# Minibinder design against the damage-inducible protein DinB from Bacillaceae

Target: MFTTVNDFVQEWKREAATTQKVLDALTDESLKQEVAPDMYSIGSVAWHITGSSYYFPAQLGIMFEAPDLRKDAPASAAEISETYKSVSDRLSEAVSEQVTDERMNEMVNLFGMDMPVQAVFRLLIQHQAHHRGQLTVLMRQAGVRVPGVYGPSKEEWEAMNAQKS

Starting binder: QDDDELDDYEAEFALELLEEMAEENGGNELSEEMRQAVSLLLDYFRAKGNVKGYRELASRYLRI

Computed backbone of the complex, before any changes:
């Protein structure tokens, strides 16, 4: 539960940095990896993470400049990664400037349902973590190196142990 | 420009909020508060031609 803006912003920065590591590991070829024929792909999931980081906060009236995220996912992994960095950085700035601690605990009506503003921020992070988990599995299937998420990867663990010895 | 029409991001967001509220109500039981979200999502699935999504939502929350 986020009781202050700073609690959210600090958690968002950590989560965004982790997502950024995953997106930075993508290649243009890897974007085509699908879970199954004609199902969602690495590219579509990565772009969805990027777009939802703008459009979910927008439901609360939190606005900042962003490119057109309703367009299809770019074919460039670098473009996706750079767009996510811009969006994620600007979200933390926008929340810090536009949201008060008092508002975090206020009710908002979304689609006819009343909920605390803080619950929307929690959902944003949980939604991103879920899709990031989908990405890491697809990246393994595509043969892409997967950085650590909530702990070291196999490769990182081995490197840490070699350094200690 | 229909303000009641959900775009793809709004529809996913509404679906996630609806599921969270349903869990707080002890499962798939439809409360009055949830009815507007269900209606908007059914319209979204209809407009997209997503028959499977429409039927799954209606089956889960409207028992049809």
């Amino acid at each position: 539960m986020f009781t202050t803006v700073n609690d959210f912003v600090q958690e968002w920065k950590r989560e965004a940095a982790t997502t950024q590591k995953v997106l930075d590991a993508l290649t243009d070829e890897s974007l085509k990896q699908e879970v199954a024929p004609d199902m969602y792909s690495i590219g579509s999931v990565a772009w969805h993470i990027t777009g939802s980081s703008y459009y979910f906060p927008a439901q609360l009236g939190i606005m900042f400049e962003a490119p057109d995220l309703r367009k299809d996912a770019p074919a460039s992994a670098a473009e996706i990664s750079e767009t996510y960095k811009s969006v994620s950085d600007r979200l933390s700035e926008a929340v810090s400037e536009q949201v008060t601690d008092e508002r975090m605990n206020e009710m908002v009506n979304l689609f006819g349902m009343d909920m605390p503003v803080q619950a929307v921020f929690r959902l944003l992070i949980q939604h991103q973590a879920h899709h990031r988990g989908q990405l890491t599995v697809l990246m393994r299937q595509a043969g892409v190196r997967v950085p650590g998420v909530y702990g070291p990867s196999k490769e990182e663990w081995e490197a840490m142990n070699a350094q200690k010895s | 420009q229909d303000d009641d029409e959900l775009d793809d991001y709004e529809a996913e967001f509404a679906l996630e909020l609806l599921e969270e509220m349903a869990e707080e109500n002890g499962g798939n039981e439809l409360s009055e508060e949830m009815r507007q979200a269900v209606s908007l999502l059914l319209d979204y699935f209809r407009a997209k031609g997503n028959v499977k999504g429409y039927r799954e939502l209606a089956s889960r929350y409207l028992r049809i």

Nothing here is measured experimentally: all structures and effects on binding are computational predictions.

## Step 1: L40D

Carrying L40D, the binder is predicted to bind far more weakly than the starting design, which remains the incumbent. L40, in binder helix 2, rests against target F111, and the variant has no reliable placement. A carboxylate is probably costly to bury beside that ring.

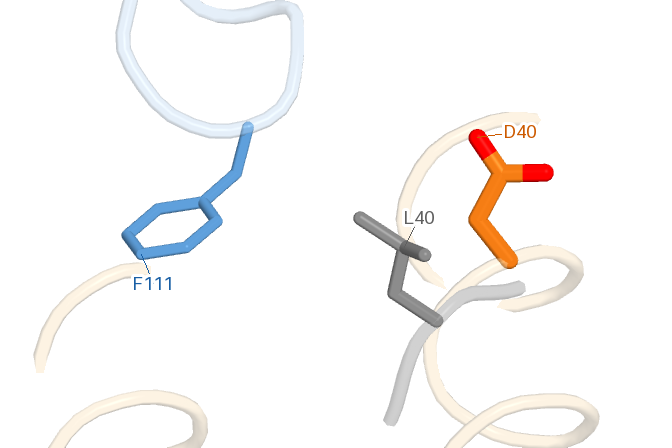
L40D near target F111, overlaid on the earlier pose, with the old side chain gray, the new one orange and target residues blue. These views use one predicted model apiece and draw its polar contacts as dashes; some don't hold up in repeat predictions, and the text doesn't count them.

## Step 2: E12T

The E12T variant's predicted affinity is lower than the incumbent's. E12, in binder helix 1, hydrogen-bonds to target H48, H127 and H131. With threonine the pose is uncertain, plausibly because this short, neutral side chain cannot span the histidine cluster.

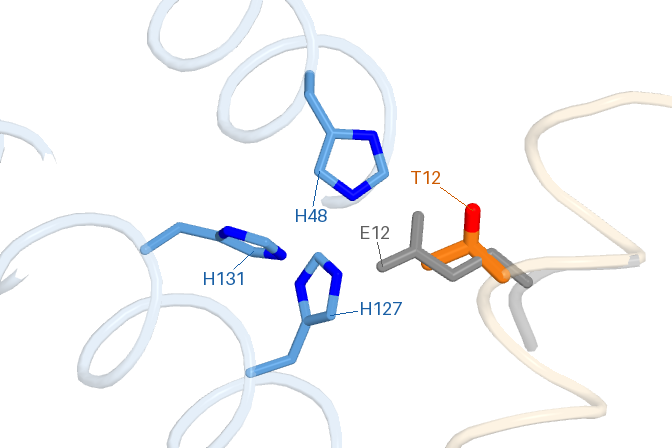
E12T with target H48, H127 and H131.

## Step 3: D7E, Y9L, A14L

Variant D7E/Y9L/A14L has much lower computed affinity than the incumbent. Binder D7, in the opening loop, forms a salt bridge with target R70. In helix 1, Y9 lies against target H48, G51, S52 and Y55 and hydrogen-bonds to the L69 backbone, while A14 touches target F111. The variant has no dependable pose. Losing the ring or crowding F111 could be responsible, but the changes cannot be separated.

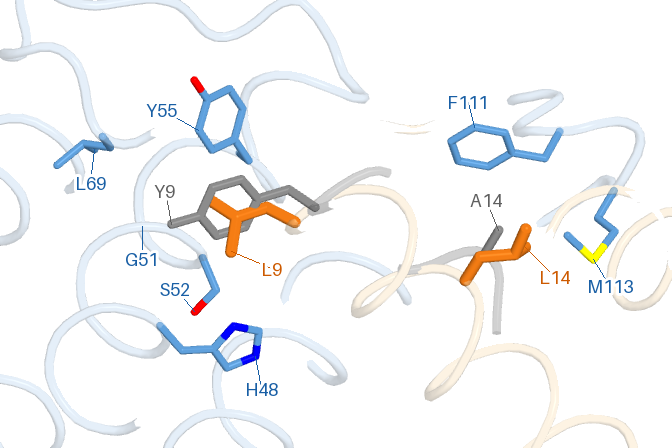
Y9L and A14L with target residues including H48, Y55, L69 and F111.

## Step 4: E16P

Predicted binding after E16P is far weaker. Binder E16 sits against target L123 and H127, and the proline variant cannot be placed with confidence. Proline lacks a backbone amide hydrogen and likely distorts helix 1.

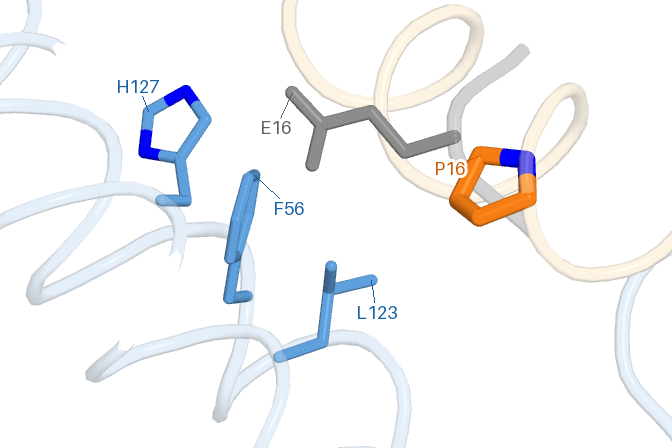
E16P with target F56, L123 and H127.

## Step 5: E16M

Introduced into the incumbent, E16M tightens modelled binding, and the variant becomes the new incumbent. Methionine keeps the contacts with target L123 and H127 and adds F56. Binder E12 also reaches F56, while binder F13 and L17 lose touch with L123. A flexible, nonpolar chain seems to suit this largely hydrophobic patch better than a carboxylate.

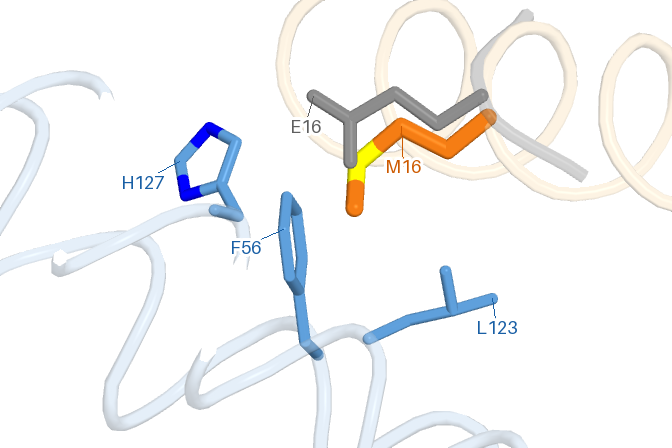
E16M with target F56, L123 and H127.

## Step 6: A37V

Carrying A37V, the binder is much impaired in predicted binding. A37, in binder helix 2, touches target M113 and makes a backbone-to-backbone hydrogen bond with target F111. Valine contacts both residues but loses the bond, and binder L18 and Q36 lose M113 and F111, respectively. The branched side chain probably holds the backbones apart.

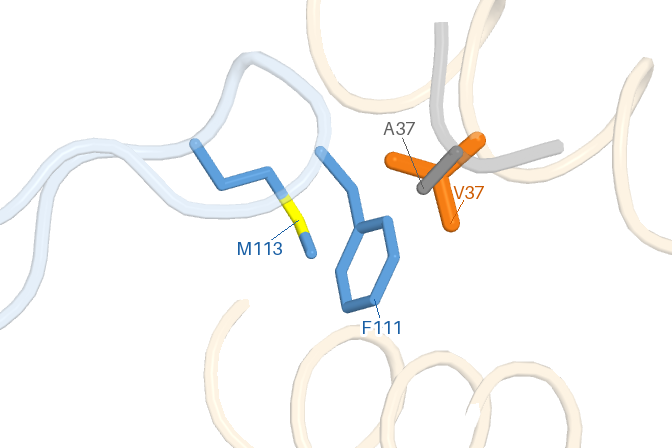
A37V with target F111 and M113.

## Step 7: D7A, E12Q, F13W

The D7A/E12Q/F13W variant's computed affinity is far below the incumbent's, and its pose is unreliable. The changes remove the charge that pairs with target R70, neutralize the glutamate at the target histidines, and enlarge binder F13, which sits among target F56, Q59, L110, F111 and V120. Any of these could contribute.

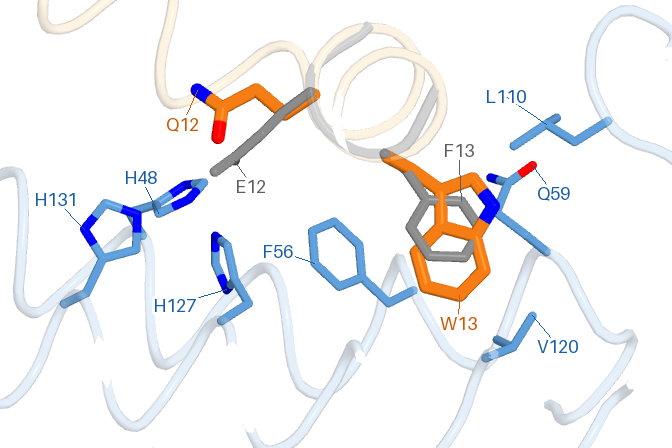
F13W and E12Q with target residues including H48, F56, L110 and H127.

## Step 8: Q36L

Variant Q36L is similar to the incumbent in predicted affinity and is not kept. Leucine, like glutamine, lies against target F111 and G112 from binder helix 2, although binder L40 loses its F111 contact. Extra hydrophobicity here brings no apparent net gain.

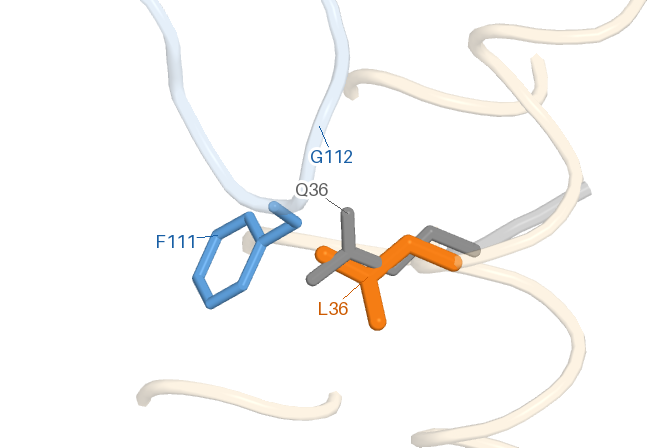
Q36L with target F111 and G112.

## Step 9: E10W, A14Y, M16T

Modelled binding after E10W, A14Y and M16T is much weaker, with no trustworthy pose. Binder E10 and A14 both border target F111, where large rings may not fit. Threonine also has less reach than M16 toward target F56, L123 and H127, so the cause remains open.

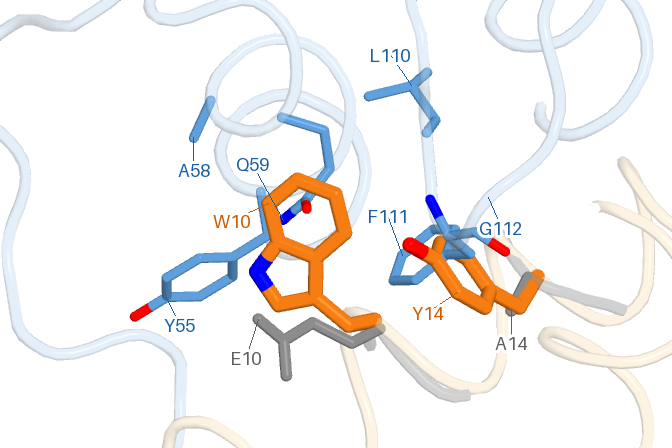
E10W and A14Y overlaid on the earlier pose, with target residues including Y55, Q59 and F111.

## Step 10: F13L

Built into the incumbent, F13L strengthens predicted binding and is carried forward. Leucine retains target F56, Q59 and F111 but gives up L110 and V120. Binder L17 regains target L123, while binder Y9 loses a contact with target R70. The smaller hydrophobic side chain may let helix 1 settle more comfortably, though the contacts alone do not explain the gain.

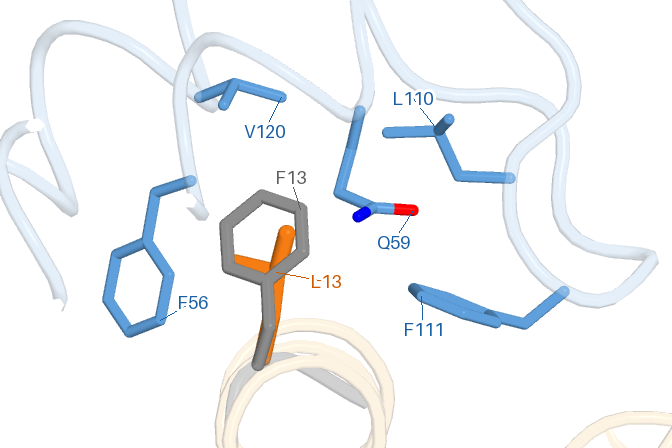
F13L with target F56, Q59, L110, F111 and V120.

## Step 11: L13F, M16Y, M34L

Carrying L13F, M16Y and M34L, the binder is expected to bind far more weakly, and its placement is uncertain. Binder L13 and M16 both touch target F56, while M34, in helix 2, only grazes target M113. Restoring F13 undoes the previous gain, and a tyrosine nearby may add crowding, but the share of each change is unknown.

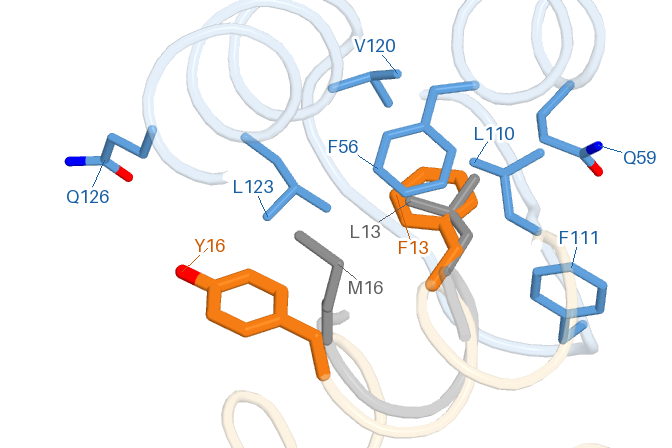
L13F and M16Y with target residues including F56, F111 and L123.

## Step 12: L17I, E20Q, M21K

The L17I/E20Q/M21K variant's predicted affinity is higher, making it the incumbent. All three changes lie in binder helix 1. I17 keeps target L110, F111 and M115 and trades L123 for M113. Q20 only brushes target M115 and L123, whereas E20 rested against M115. K21 preserves the contact with target M113 and adds a hydrogen bond to the D114 backbone. Binder E12 also regains its bond to target H131. Better packing and less negative charge near D114 may both help, but no single change can be credited.

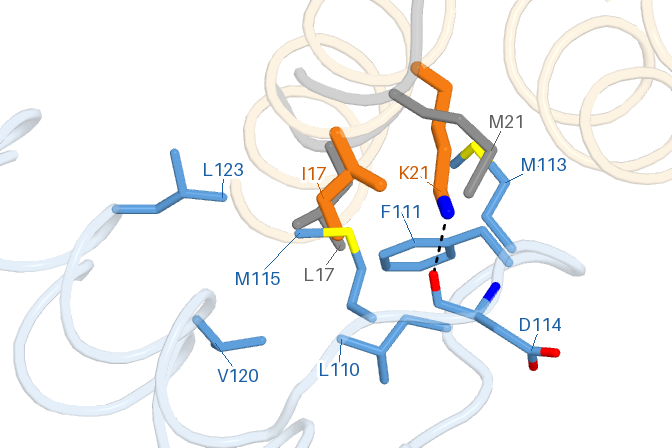
L17I and M21K with target residues including F111, M113, D114 and M115.

## Step 13: E12R

Variant E12R has lower computed affinity than the incumbent. Arginine touches target H48, F56 and H127 but makes none of glutamate's hydrogen bonds to the histidines. Together with E12T, this suggests the site needs both reach and a hydrogen-bond acceptor.

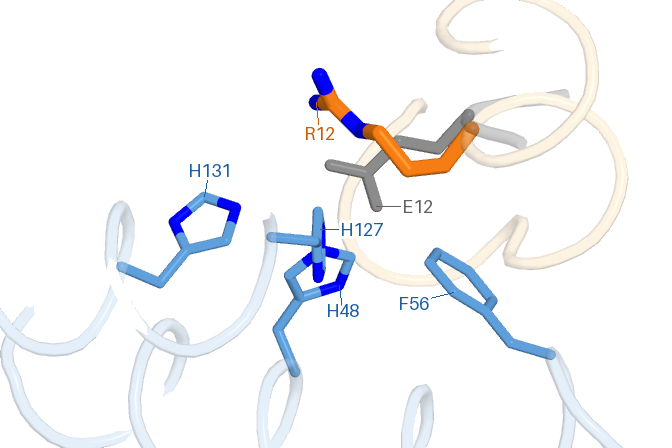
E12R with target H48, F56, H127 and H131.

## Step 14: E10D, L13K, Q20N

Predicted binding after E10D, L13K and Q20N is far weaker, and no convincing pose emerges. Lysine puts a charge where binder L13 meets target F56, Q59 and F111, a plausible penalty. However, the side chains beside target F111 (position 10) and M115 (position 20) are shortened at the same time.

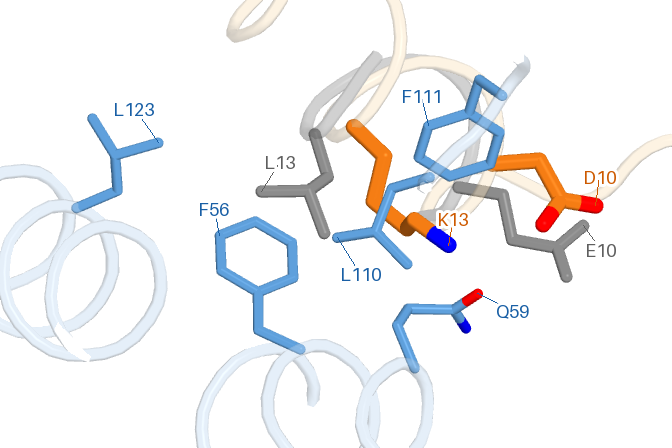
L13K and E10D overlaid on the earlier pose, with target residues including F56, Q59 and F111.

## Step 15: A37G

Placed in the incumbent, A37G roughly preserves modelled binding and is not adopted. Glycine only skims target F111 and M113, without alanine's backbone hydrogen bond. That bond therefore seems dispensable, and the valine penalty in step 6 more likely reflects bulk.

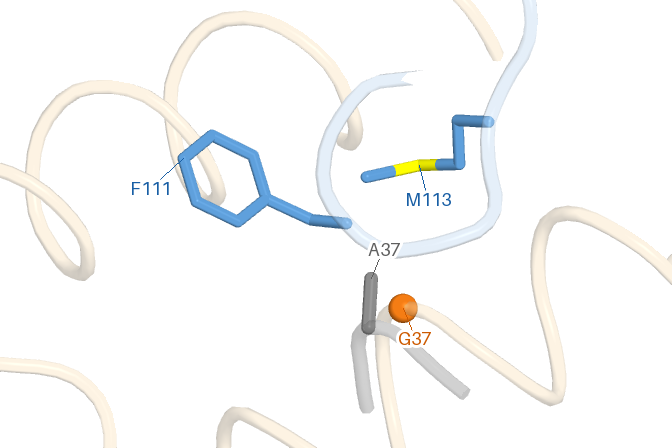
A37G with target F111 and M113.

## Step 16: V51A

Carrying V51A, the binder is essentially unchanged in predicted binding, and the incumbent stays. Neither side chain at this position in binder helix 3 makes lasting contact with the target. Binder E12 loses its bond to target H131 at no evident cost.

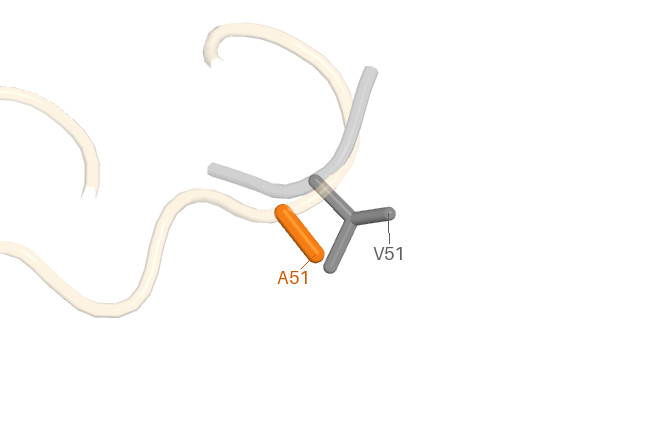
V51A, with no target residue near enough to draw.

## Step 17: Y9F

The Y9F variant's computed affinity is about the same as the incumbent's, so Y9 stays. Phenylalanine loses the hydrogen bond to the target L69 backbone, keeps H48, G51, S52 and Y55, and adds F56. The ring appears to matter more than the hydroxyl.

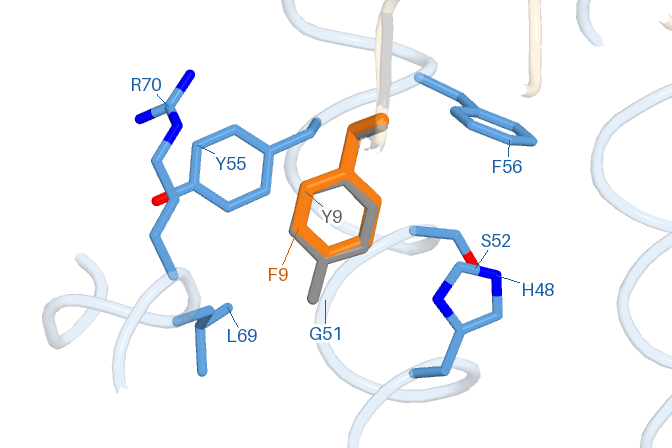
Y9F with target residues including H48, Y55, F56 and L69.

## Step 18: Y9F, E12S, M16E

Variant Y9F/E12S/M16E has far lower predicted affinity than the incumbent. Binder F9 keeps the ring's main contacts and touches target R70, but lacks the L69 bond. S12 still touches target F56 but hydrogen-bonds only to H127, and E16 retains only target L123. Binder E33 and A37 also lose their bonds to the backbone of target D114 and F111. Since Y9F alone is neutral, the changes at 12 and 16 are the likelier causes.

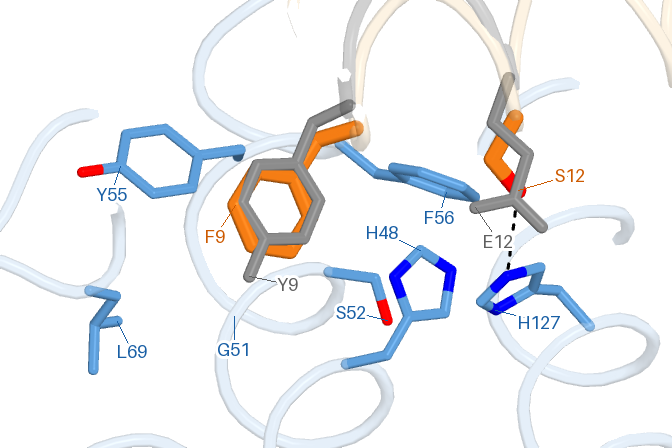
Y9F and E12S with target residues including H48, Y55, F56 and H127.

## Step 19: K21V

Modelled binding after K21V is about the same, and the incumbent is retained. Valine still touches target M113, but the hydrogen bonds from binder positions 21 and 33 to the target D114 backbone disappear. This suggests the lysine's bond is not essential to the gain in step 12.

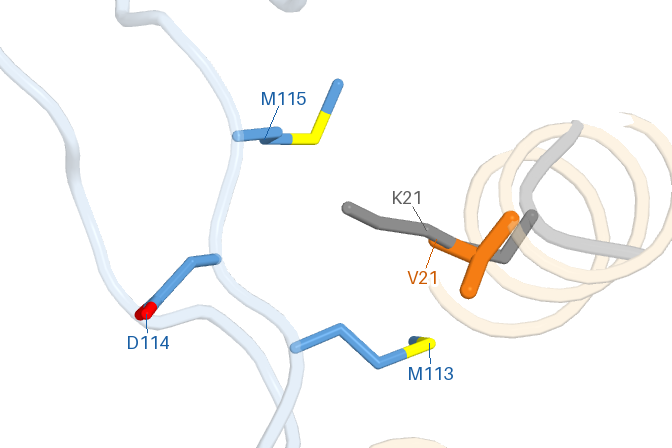
K21V with target M113, D114 and M115.

## The final design

The best design comes from step 12 and carries F13L, M16 from E16M, L17I, E20Q and M21K. It has a confidently modelled interface and is predicted to bind far better than the starting binder.

Final binder: QDDDELDDYEAELALMILEQKAEENGGNELSEEMRQAVSLLLDYFRAKGNVKGYRELASRYLRI

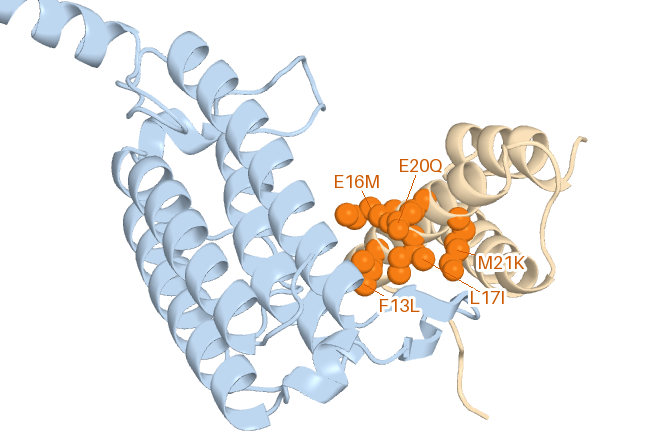
The final complex, with the target pale blue, the binder pale orange and side chains that differ from the start as orange spheres.

## What this target wants from a binder

The predictions favor an interface led by binder helix 1. Position 12 prefers glutamate, facing target H48, H127 and H131. Position 9 works with tyrosine or phenylalanine against target H48, G51, S52 and Y55. Moderately sized hydrophobic side chains suit the neighboring surface: leucine at 13 beside target F56 and F111, and methionine at 16 beside F56, L123 and H127. Isoleucine at 17, against target L110, F111, M113 and M115, is favored as part of a set with Q20 and K21.

Binder helix 2 helps enclose target F111, and the predictions favor leucine at 40 and a small residue, alanine or glycine, at 37. Binder positions 21, 36 and 51 tolerate the substitutions tried. Binder D7, which pairs with target R70, and E10 and A14, beside F111, are changed only in combinations, so their individual needs remain unresolved.

The predictions disfavor proline within helix 1, threonine or arginine at 12, valine at 37, and acidic residues at 16 or 40. Large rings at 10, 13, 14 or 16 and lysine at 13 also warrant caution, although that evidence comes mostly from combined changes.